# Side-chain replacements in a minibinder against a DinB family protein

The target was a DinB family protein from Ferruginibacter.

Target sequence: MDKEIQLLQFQLREVYDGNPWYGRPLMSILHQATTLEAWNKQVSSGHTNLVLLRHMINWRLFTISRLEEGTNEHTNYFDDNNWRIILNATKENWLDAMNDLAVSQKRLLHLLSMASDGILDNEVPGRTYDYRYLLYGIIQHDIYHIGQIMISIKED

Starting binder sequence: MKIFRLNYEELRDFVENKLDSVGKPTLWPIDVVDEKTGEVRSYLFYGLSKEEIRETLRRVLARQ

Predicted starting complex, target first:
């Protein structure tokens, strides 16, 4: 019985498009961002909302890669793509990113459905932390950046 | 997962000459780099056949 994996899946769904008690889910916020201004609006760090979305996707792809392969392959790719340079975000850029985010969600939940709680104490290849830290961290990371995006769009 | 980072010339070669010989991963992150501007376009293919991927990438090339 994989109780902690099931809890992680639940929380990952709640943050994405559920009804979290503490705020709005990611998809609600992203669907509100319908203008060039919203996609290119900078948050306090100077990154635009599109760059933030790509940053979130990059970490989700890292997690997928480690769960799927169990190796430290592609570390340089994920490190190099942590913060992309995207000048003048377009509607196509935003819709591509929203599609990629949805794909990452489906793949991540699928991989977790095949995992057991026993993996959570395994060290993530190439890192000094375990999968428990990474997976709860991905959920927290989504919430962190949802907050940044939501504030930037509301100030619009 | 197979990750590809290609400029447009490399993408054309990939579509025409290399795609058929690549294994069929479930997830295909393909980054296309515009060497003139340094801009990167990302395409994340999931659950598609090689022919569907080829058709999509040919449309990307046609817009260049």
């Amino acid at each position: 019985m994989d109780k902690e994996i099931q809890l992680l899946q639940f929380q990952l769904r709640e943050v994405y498009d559920g009804n979290p008690w503490y705020g709005r889910p990611l998809m609600s916020i992203l669907h509100q961002a319908t203008t060039l201004e919203a996609w290119n609006k900078q948050v306090s760090s100077g990154h635009t909302n599109l760059v933030l979305l790509r940053h979130m996707i990059n970490w989700r792809l890292f997690t997928i890669s480690r769960l799927e392969e169990g190796t430290n392959e592609h570390t340089n790719y994920f490190d190099d793509n942590n913060w992309r340079i995207i000048l003048n975000a377009t509607k196509e850029n935003w819709l591509d990113a929203m599609n990629d985010l949805a794909v990452s969600q489906k793949r991540l939940l699928h991989l977790l459905s095949m995992a057991s709680d026993g993996i959570l104490d395994n060290e993530v290849p190439g890192r000094t932390y375990d999968y428990r830290y990474l997976l709860y961290g991905i959920i927290q990371h989504d919430i962190y950046h949802i907050g940044q995006i939501m504030i930037s769009i509301k100030e619009d | 997962m197979k990750i590809f980072r290609l400029n447009y010339e490399e993408l054309r070669d990939f579509v025409e000459n290399k795609l058929d010989s690549v294994g069929k991963p479930t997830l295909w992150p393909i980054d296309v780099v515009d060497e003139k501007t340094g801009e990167v376009r990302s395409y994340l293919f999931y659950g598609l056949s090689k022919e569907e991927i080829r058709e999509t990438l040919r449309r990307v090339l046609a817009r260049q």

All structures and effects described here were predicted rather than measured, and real binding may differ.

## E39N and Y46I

The E39N, Y46I mutant was predicted to bind more loosely than the starting design, which remained the parent sequence. Binder Y46 had rested against target V103 and R107, while binder E39 only grazed target L87. The mutant could not be placed reliably. Losing the aromatic ring was a plausible cause, but neither replacement was tested alone.

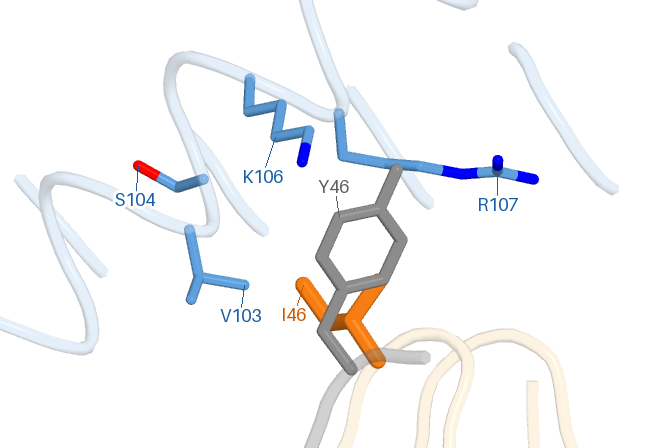
Y46I beside target V103, S104, K106 and R107, with the old side chain gray, the new one orange and target residues blue. Each close-up shows one of several predicted models, with close polar atoms joined by dashes; the discussion ignores those that don't recur across predictions.

## L27R

With L27R, predicted binding suffered greatly. Binder L27 had lightly touched target L61, I64 and V103, a nonpolar helical patch. No convincing complex emerged with arginine, probably because this surface accommodated a long, charged side chain poorly.

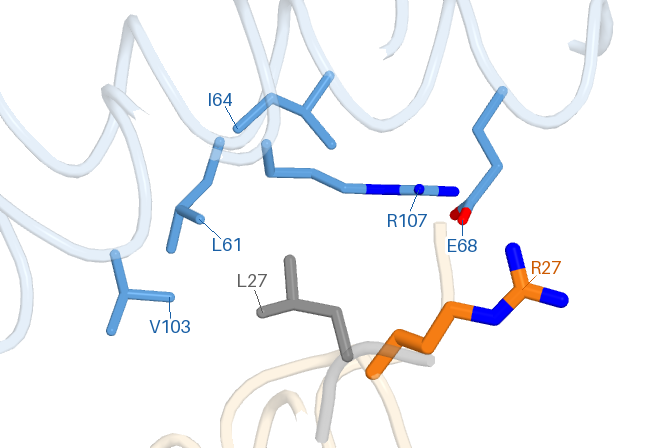
L27R laid onto the earlier pose, near target L61, I64 and V103.

## P29N

Given P29N, affinity was expected to increase, and this mutant became the parent sequence. Proline had made no lasting contact from the binder's second strand, whereas asparagine hydrogen-bonded to target Y77. Binder M1 also reached target L61, although binder R5 lost its hydrogen bond to target N81. Removing proline, which lacks a backbone amide hydrogen, may also have suited the strand.

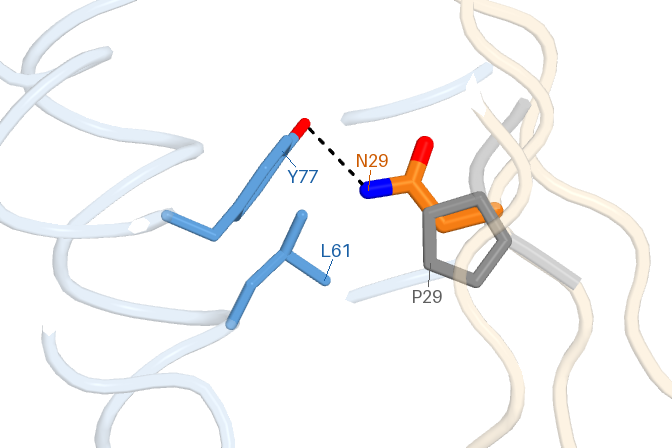
P29N beside target L61 and Y77.

## T26I

T26I left predicted affinity about unchanged and was not kept. In a binder loop, threonine had hydrogen-bonded to target R107, which isoleucine merely brushed. That bond therefore seemed dispensable.

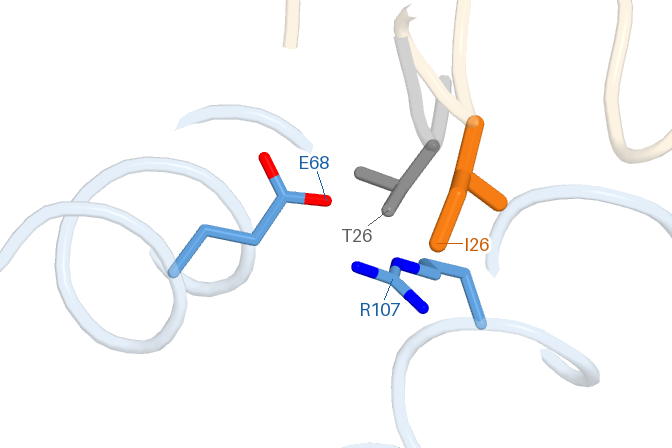
T26I beside target E68 and R107.

## I3D, L27S and Y43S

As a variant of the parent sequence, the I3D, L27S, Y43S mutant was a far weaker binder by prediction. Binder I3 had lain against target H74 and Y77, while binder L27 skimmed the nonpolar patch and binder Y43 grazed target D96 and D100. The mutant's placement was uncertain, perhaps because so much hydrophobic surface disappeared at once.

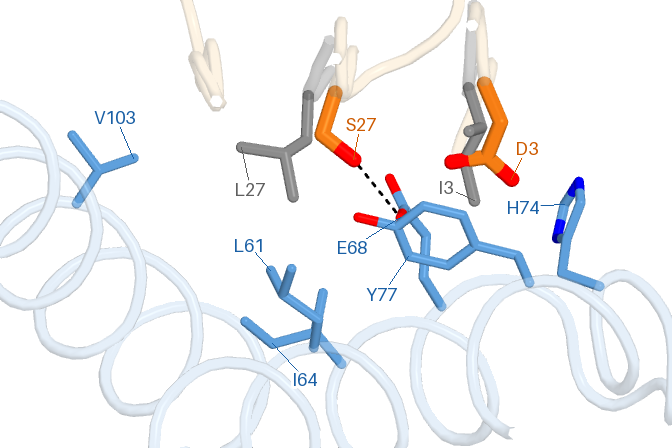
L27S and I3D among target L61, I64, H74, Y77 and V103.

## T26S and Y46K

The T26S, Y46K mutant was modelled as binding more loosely than the parent sequence. Binder residue 26 switched its hydrogen bond from target R107 to E68. Binder Y46 had leaned on target K106 and R107, whereas lysine met V103. Despite new contacts elsewhere, binder L44 lost a backbone hydrogen bond to target D100. Positive charge near two basic target residues may have contributed.

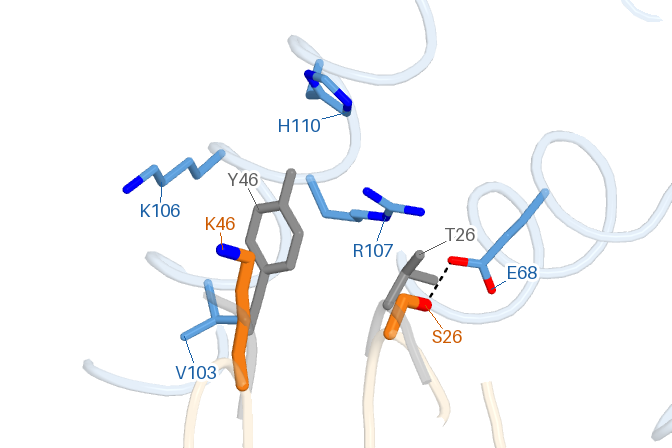
Y46K and T26S with target E68, V103, K106, R107 and H110.

## M1D and Y46D

With M1D and Y46D, computed binding suffered severely, and no dependable arrangement was found. Binder M1 had nestled against target L61, I64 and S65, and binder Y46 against target K106 and R107. Short aspartates probably could not reproduce this packing, and target E68 may have repelled the one at position 1.

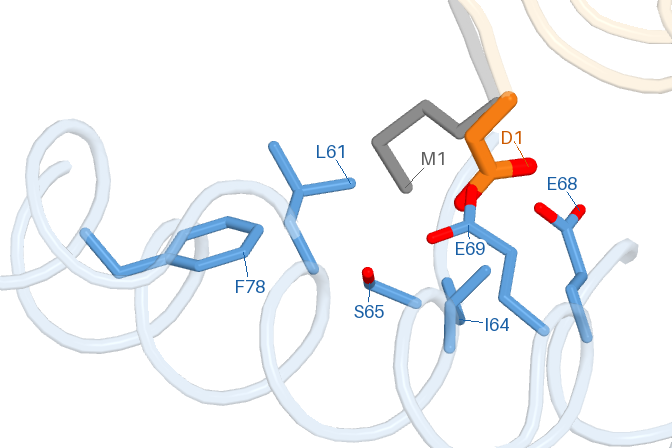
M1D laid onto the earlier pose, near target L61, I64, S65 and E68.

## M1Q, L27Q and Y43E

Given M1Q, L27Q and Y43E, affinity was expected to fall sharply. The mutant's position was unresolved. Both glutamines put polar amides where the binder had met target L61 and I64, while glutamate added negative charge near target D96 and D100. Any of these could have been responsible.

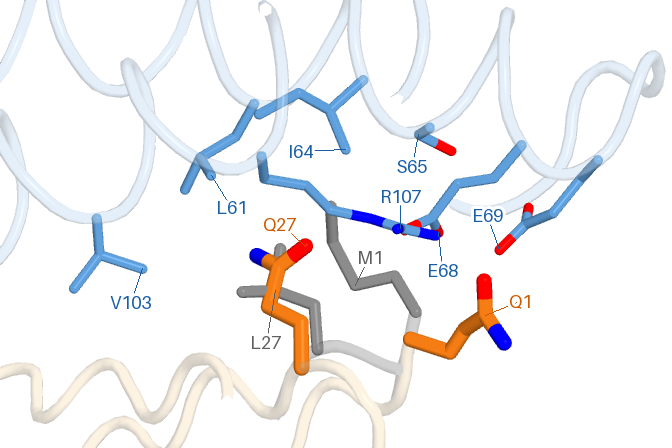
M1Q and L27Q laid onto the earlier pose, near target L61, I64, S65 and V103.

## M1R and R5K

Together, M1R and R5K greatly lowered predicted affinity, leaving no trustworthy model of the complex. Binder R5 had scarcely touched target N81, and lysine preserved its charge. Suspicion therefore fell mainly on the loss of methionine's packing against target L61, I64 and S65.

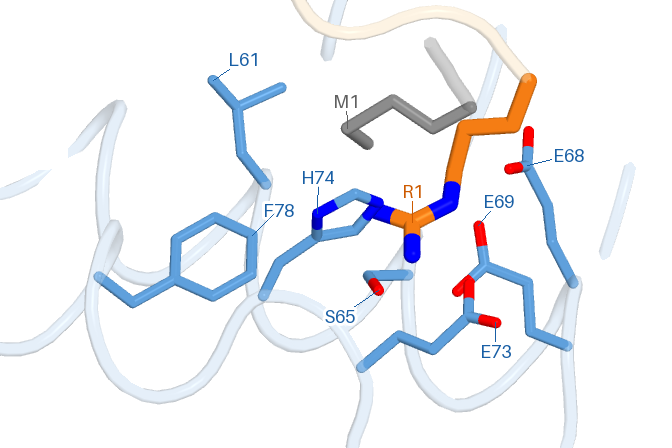
M1R laid onto the earlier pose, near target L61, S65, E68 and E69.

## N29K and R63M

Relative to the parent sequence, the N29K, R63M mutant was a weaker predicted binder. Lysine traded the hydrogen bond to target Y77 for packing against L61 and Y77, but approached the target's positive R54 and R84. Methionine, in the binder's second helix, gave up a salt bridge to target E92. Either repulsion or lost attraction could explain the decline.

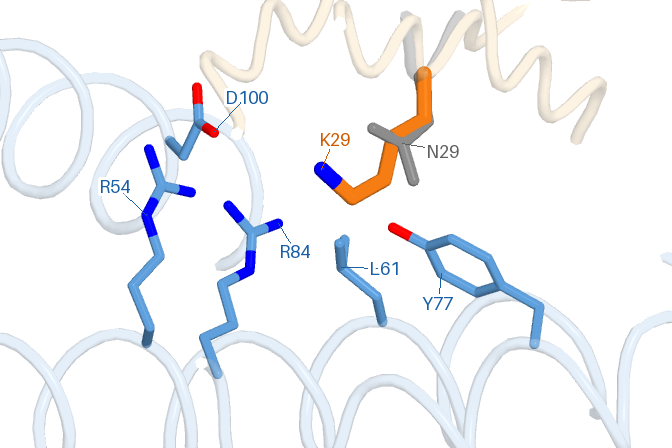
N29K among target R54, L61, Y77, R84 and D100.

## N29L

The N29L mutant was predicted to be on par with the parent sequence and was not adopted. Leucine lay against target Y77 instead of hydrogen-bonding to it. Either contact apparently sufficed, suggesting that the earlier gain owed something to removing proline.

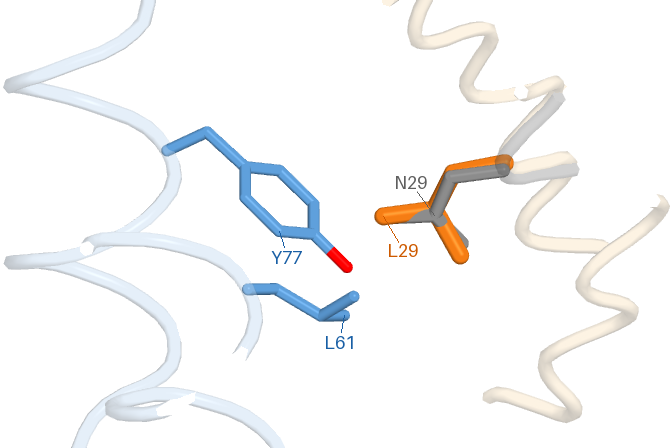
N29L beside target L61 and Y77.

## E39F and L44Q

With E39F and L44Q, modelled binding suffered heavily, and the binder found no clear seat. Its third-strand L44 had fitted against target L61, D100 and V103, whereas its E39 only brushed target I86 and N93. A polar amide in leucine's largely hydrophobic site seemed the likelier cause.

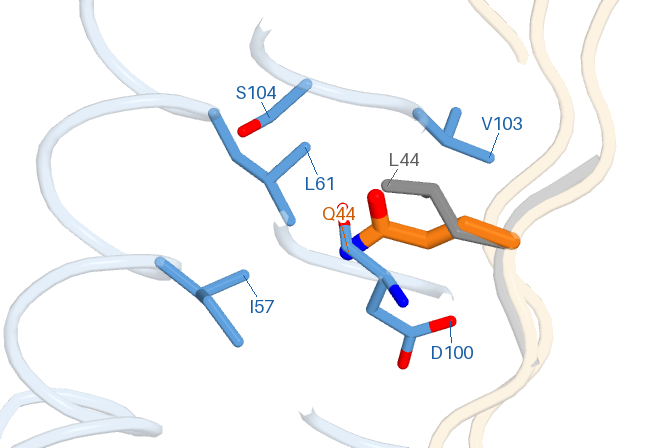
L44Q among target I57, L61, D100, V103 and S104.

## L48P and R63K

Given L48P and R63K, affinity was expected to rise, and both entered the parent sequence. Binder loop residue 48 made no lasting target contact before or after, and lysine retained the salt bridge to target E92. Binder I3 gained packing against target F78, but contacts at the replaced positions did not explain the improvement.

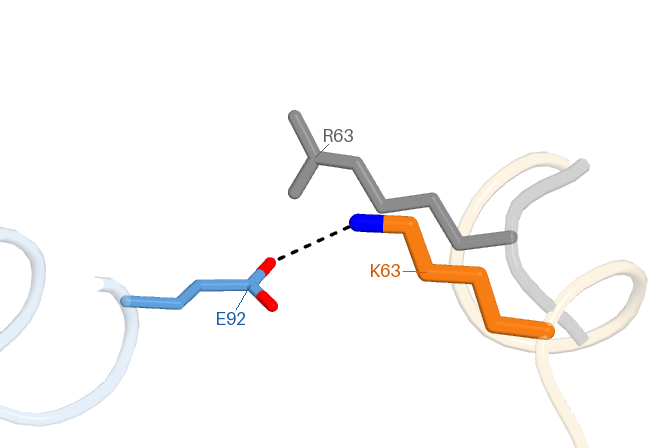
R63K beside target E92.

## P25A and K63R

P25A with K63R raised predicted affinity, and both were carried forward. Neither proline nor alanine engaged the target steadily, and the restored arginine still paired with target E92. Binder L27 now pressed against target R107, possibly because removing proline let the preceding loop adjust.

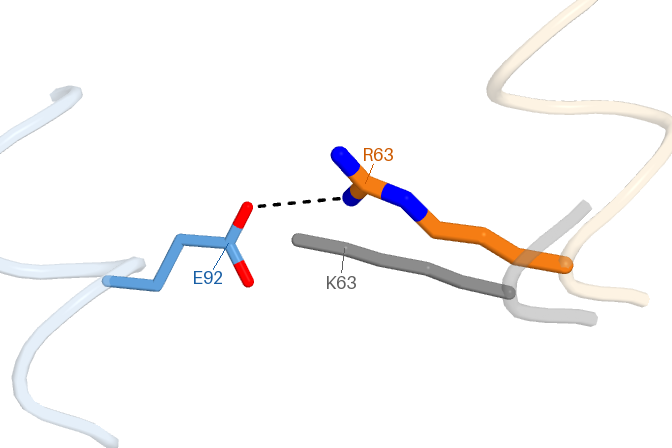
K63R beside target E92.

## L27W and E39T

As a variant of the parent sequence, the L27W, E39T mutant was computed to be a much weaker binder, with no reliable placement. Binder L27 had sat against target I64 and R107, where tryptophan may have been too bulky. Replacing binder E39 may also have broken its hydrogen bond, present by this stage, to the backbone of target L87.

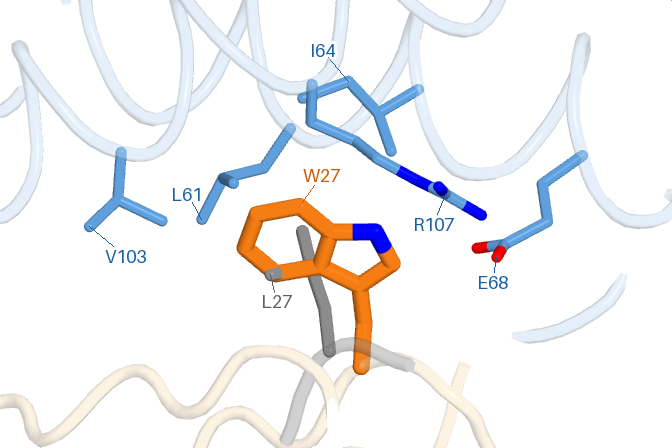
L27W among target L61, I64, E68, V103 and R107.

## E39L and S42A

The E39L, S42A mutant was predicted to bind far more loosely than the parent sequence. Glutamate had hydrogen-bonded to the backbone of target L87, and serine to target R84; neither new side chain held a contact. The binder shifted, its M1 losing target L61 and E68 and its I3 losing target F78. The bonds to the target's loop may have helped align the whole interface.

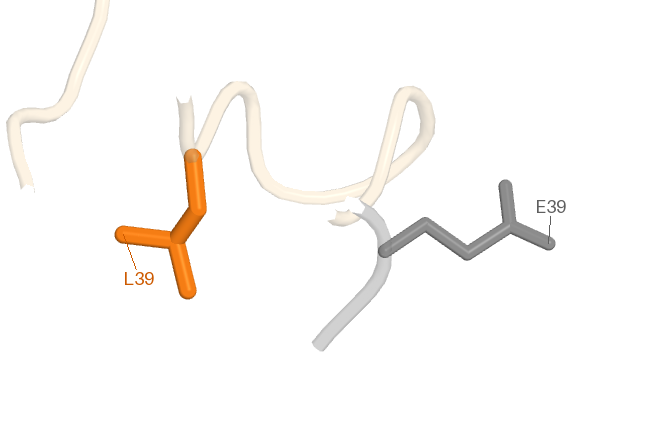
E39L, with the old binder laid onto the new pose and no target residue close enough to draw.

## E39M, V40A and R41K

With E39M, V40A and R41K, predicted binding improved, and all three were kept. Methionine exchanged glutamate's hydrogen bond for packing along target I85, I86 and L87. Alanine reduced contact with target R84, while lysine preserved the salt bridges to target E92 and D96. Binder R5 lost a regained hydrogen bond to target N81 but escaped the like charge of target R84. Methionine's flexible, nonpolar chain plausibly suited the hydrophobic loop, although its contribution was not isolated.

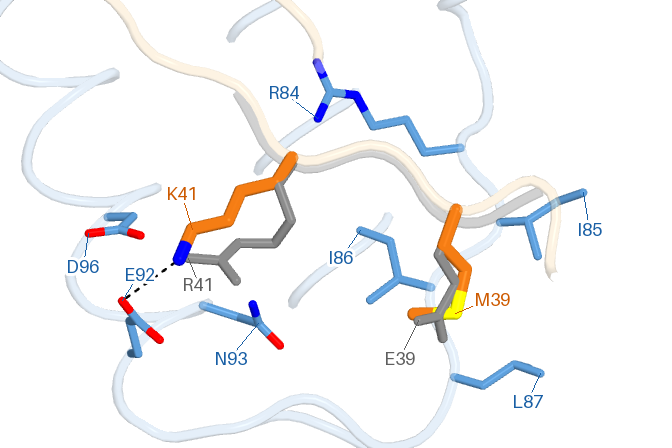
E39M and R41K with target I85, I86, L87, E92 and D96.

## The resulting design

This last mutant was the best overall and was predicted to bind far better than the starting design. It carried P25A, P29N, E39M, V40A, R41K and L48P.

Final binder sequence: MKIFRLNYEELRDFVENKLDSVGKATLWNIDVVDEKTGMAKSYLFYGPSKEEIRETLRRVLARQ

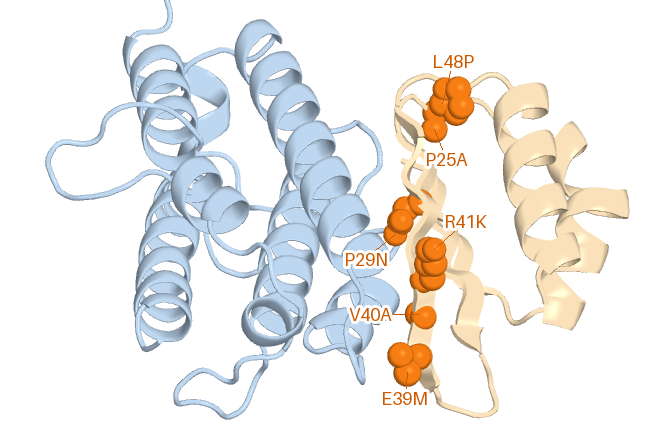
The final complex, with the target pale blue, the binder pale orange and side chains differing from the start as orange spheres.

## What this target wants from a binder

The predictions favored hydrophobic packing on the target's helices: binder M1 against L61 and I64, binder I3 against Y77 and F78, binder L27 against I64 and R107, and binder L44 against L61 and V103. The binder's aromatic Y46 covered target V103, K106 and R107, and its M39 extended the packing to the target's I85–L87 loop.

The favored polar contacts joined the binder's acidic D31 to target Y77 and R84, its S42 to target R84, and a basic residue at binder position 41 to target E92 and D96. Facing target Y77, binder position 29 accepted asparagine or leucine in preference to proline.

The predictions argued most directly against arginine at binder position 27. Combined replacements also cautioned, less conclusively, against polar or charged residues at binder positions 1, 3, 27 and 44, tryptophan at 27, lysine at 29, and losing the ring at 46 or the hydroxyl at 42.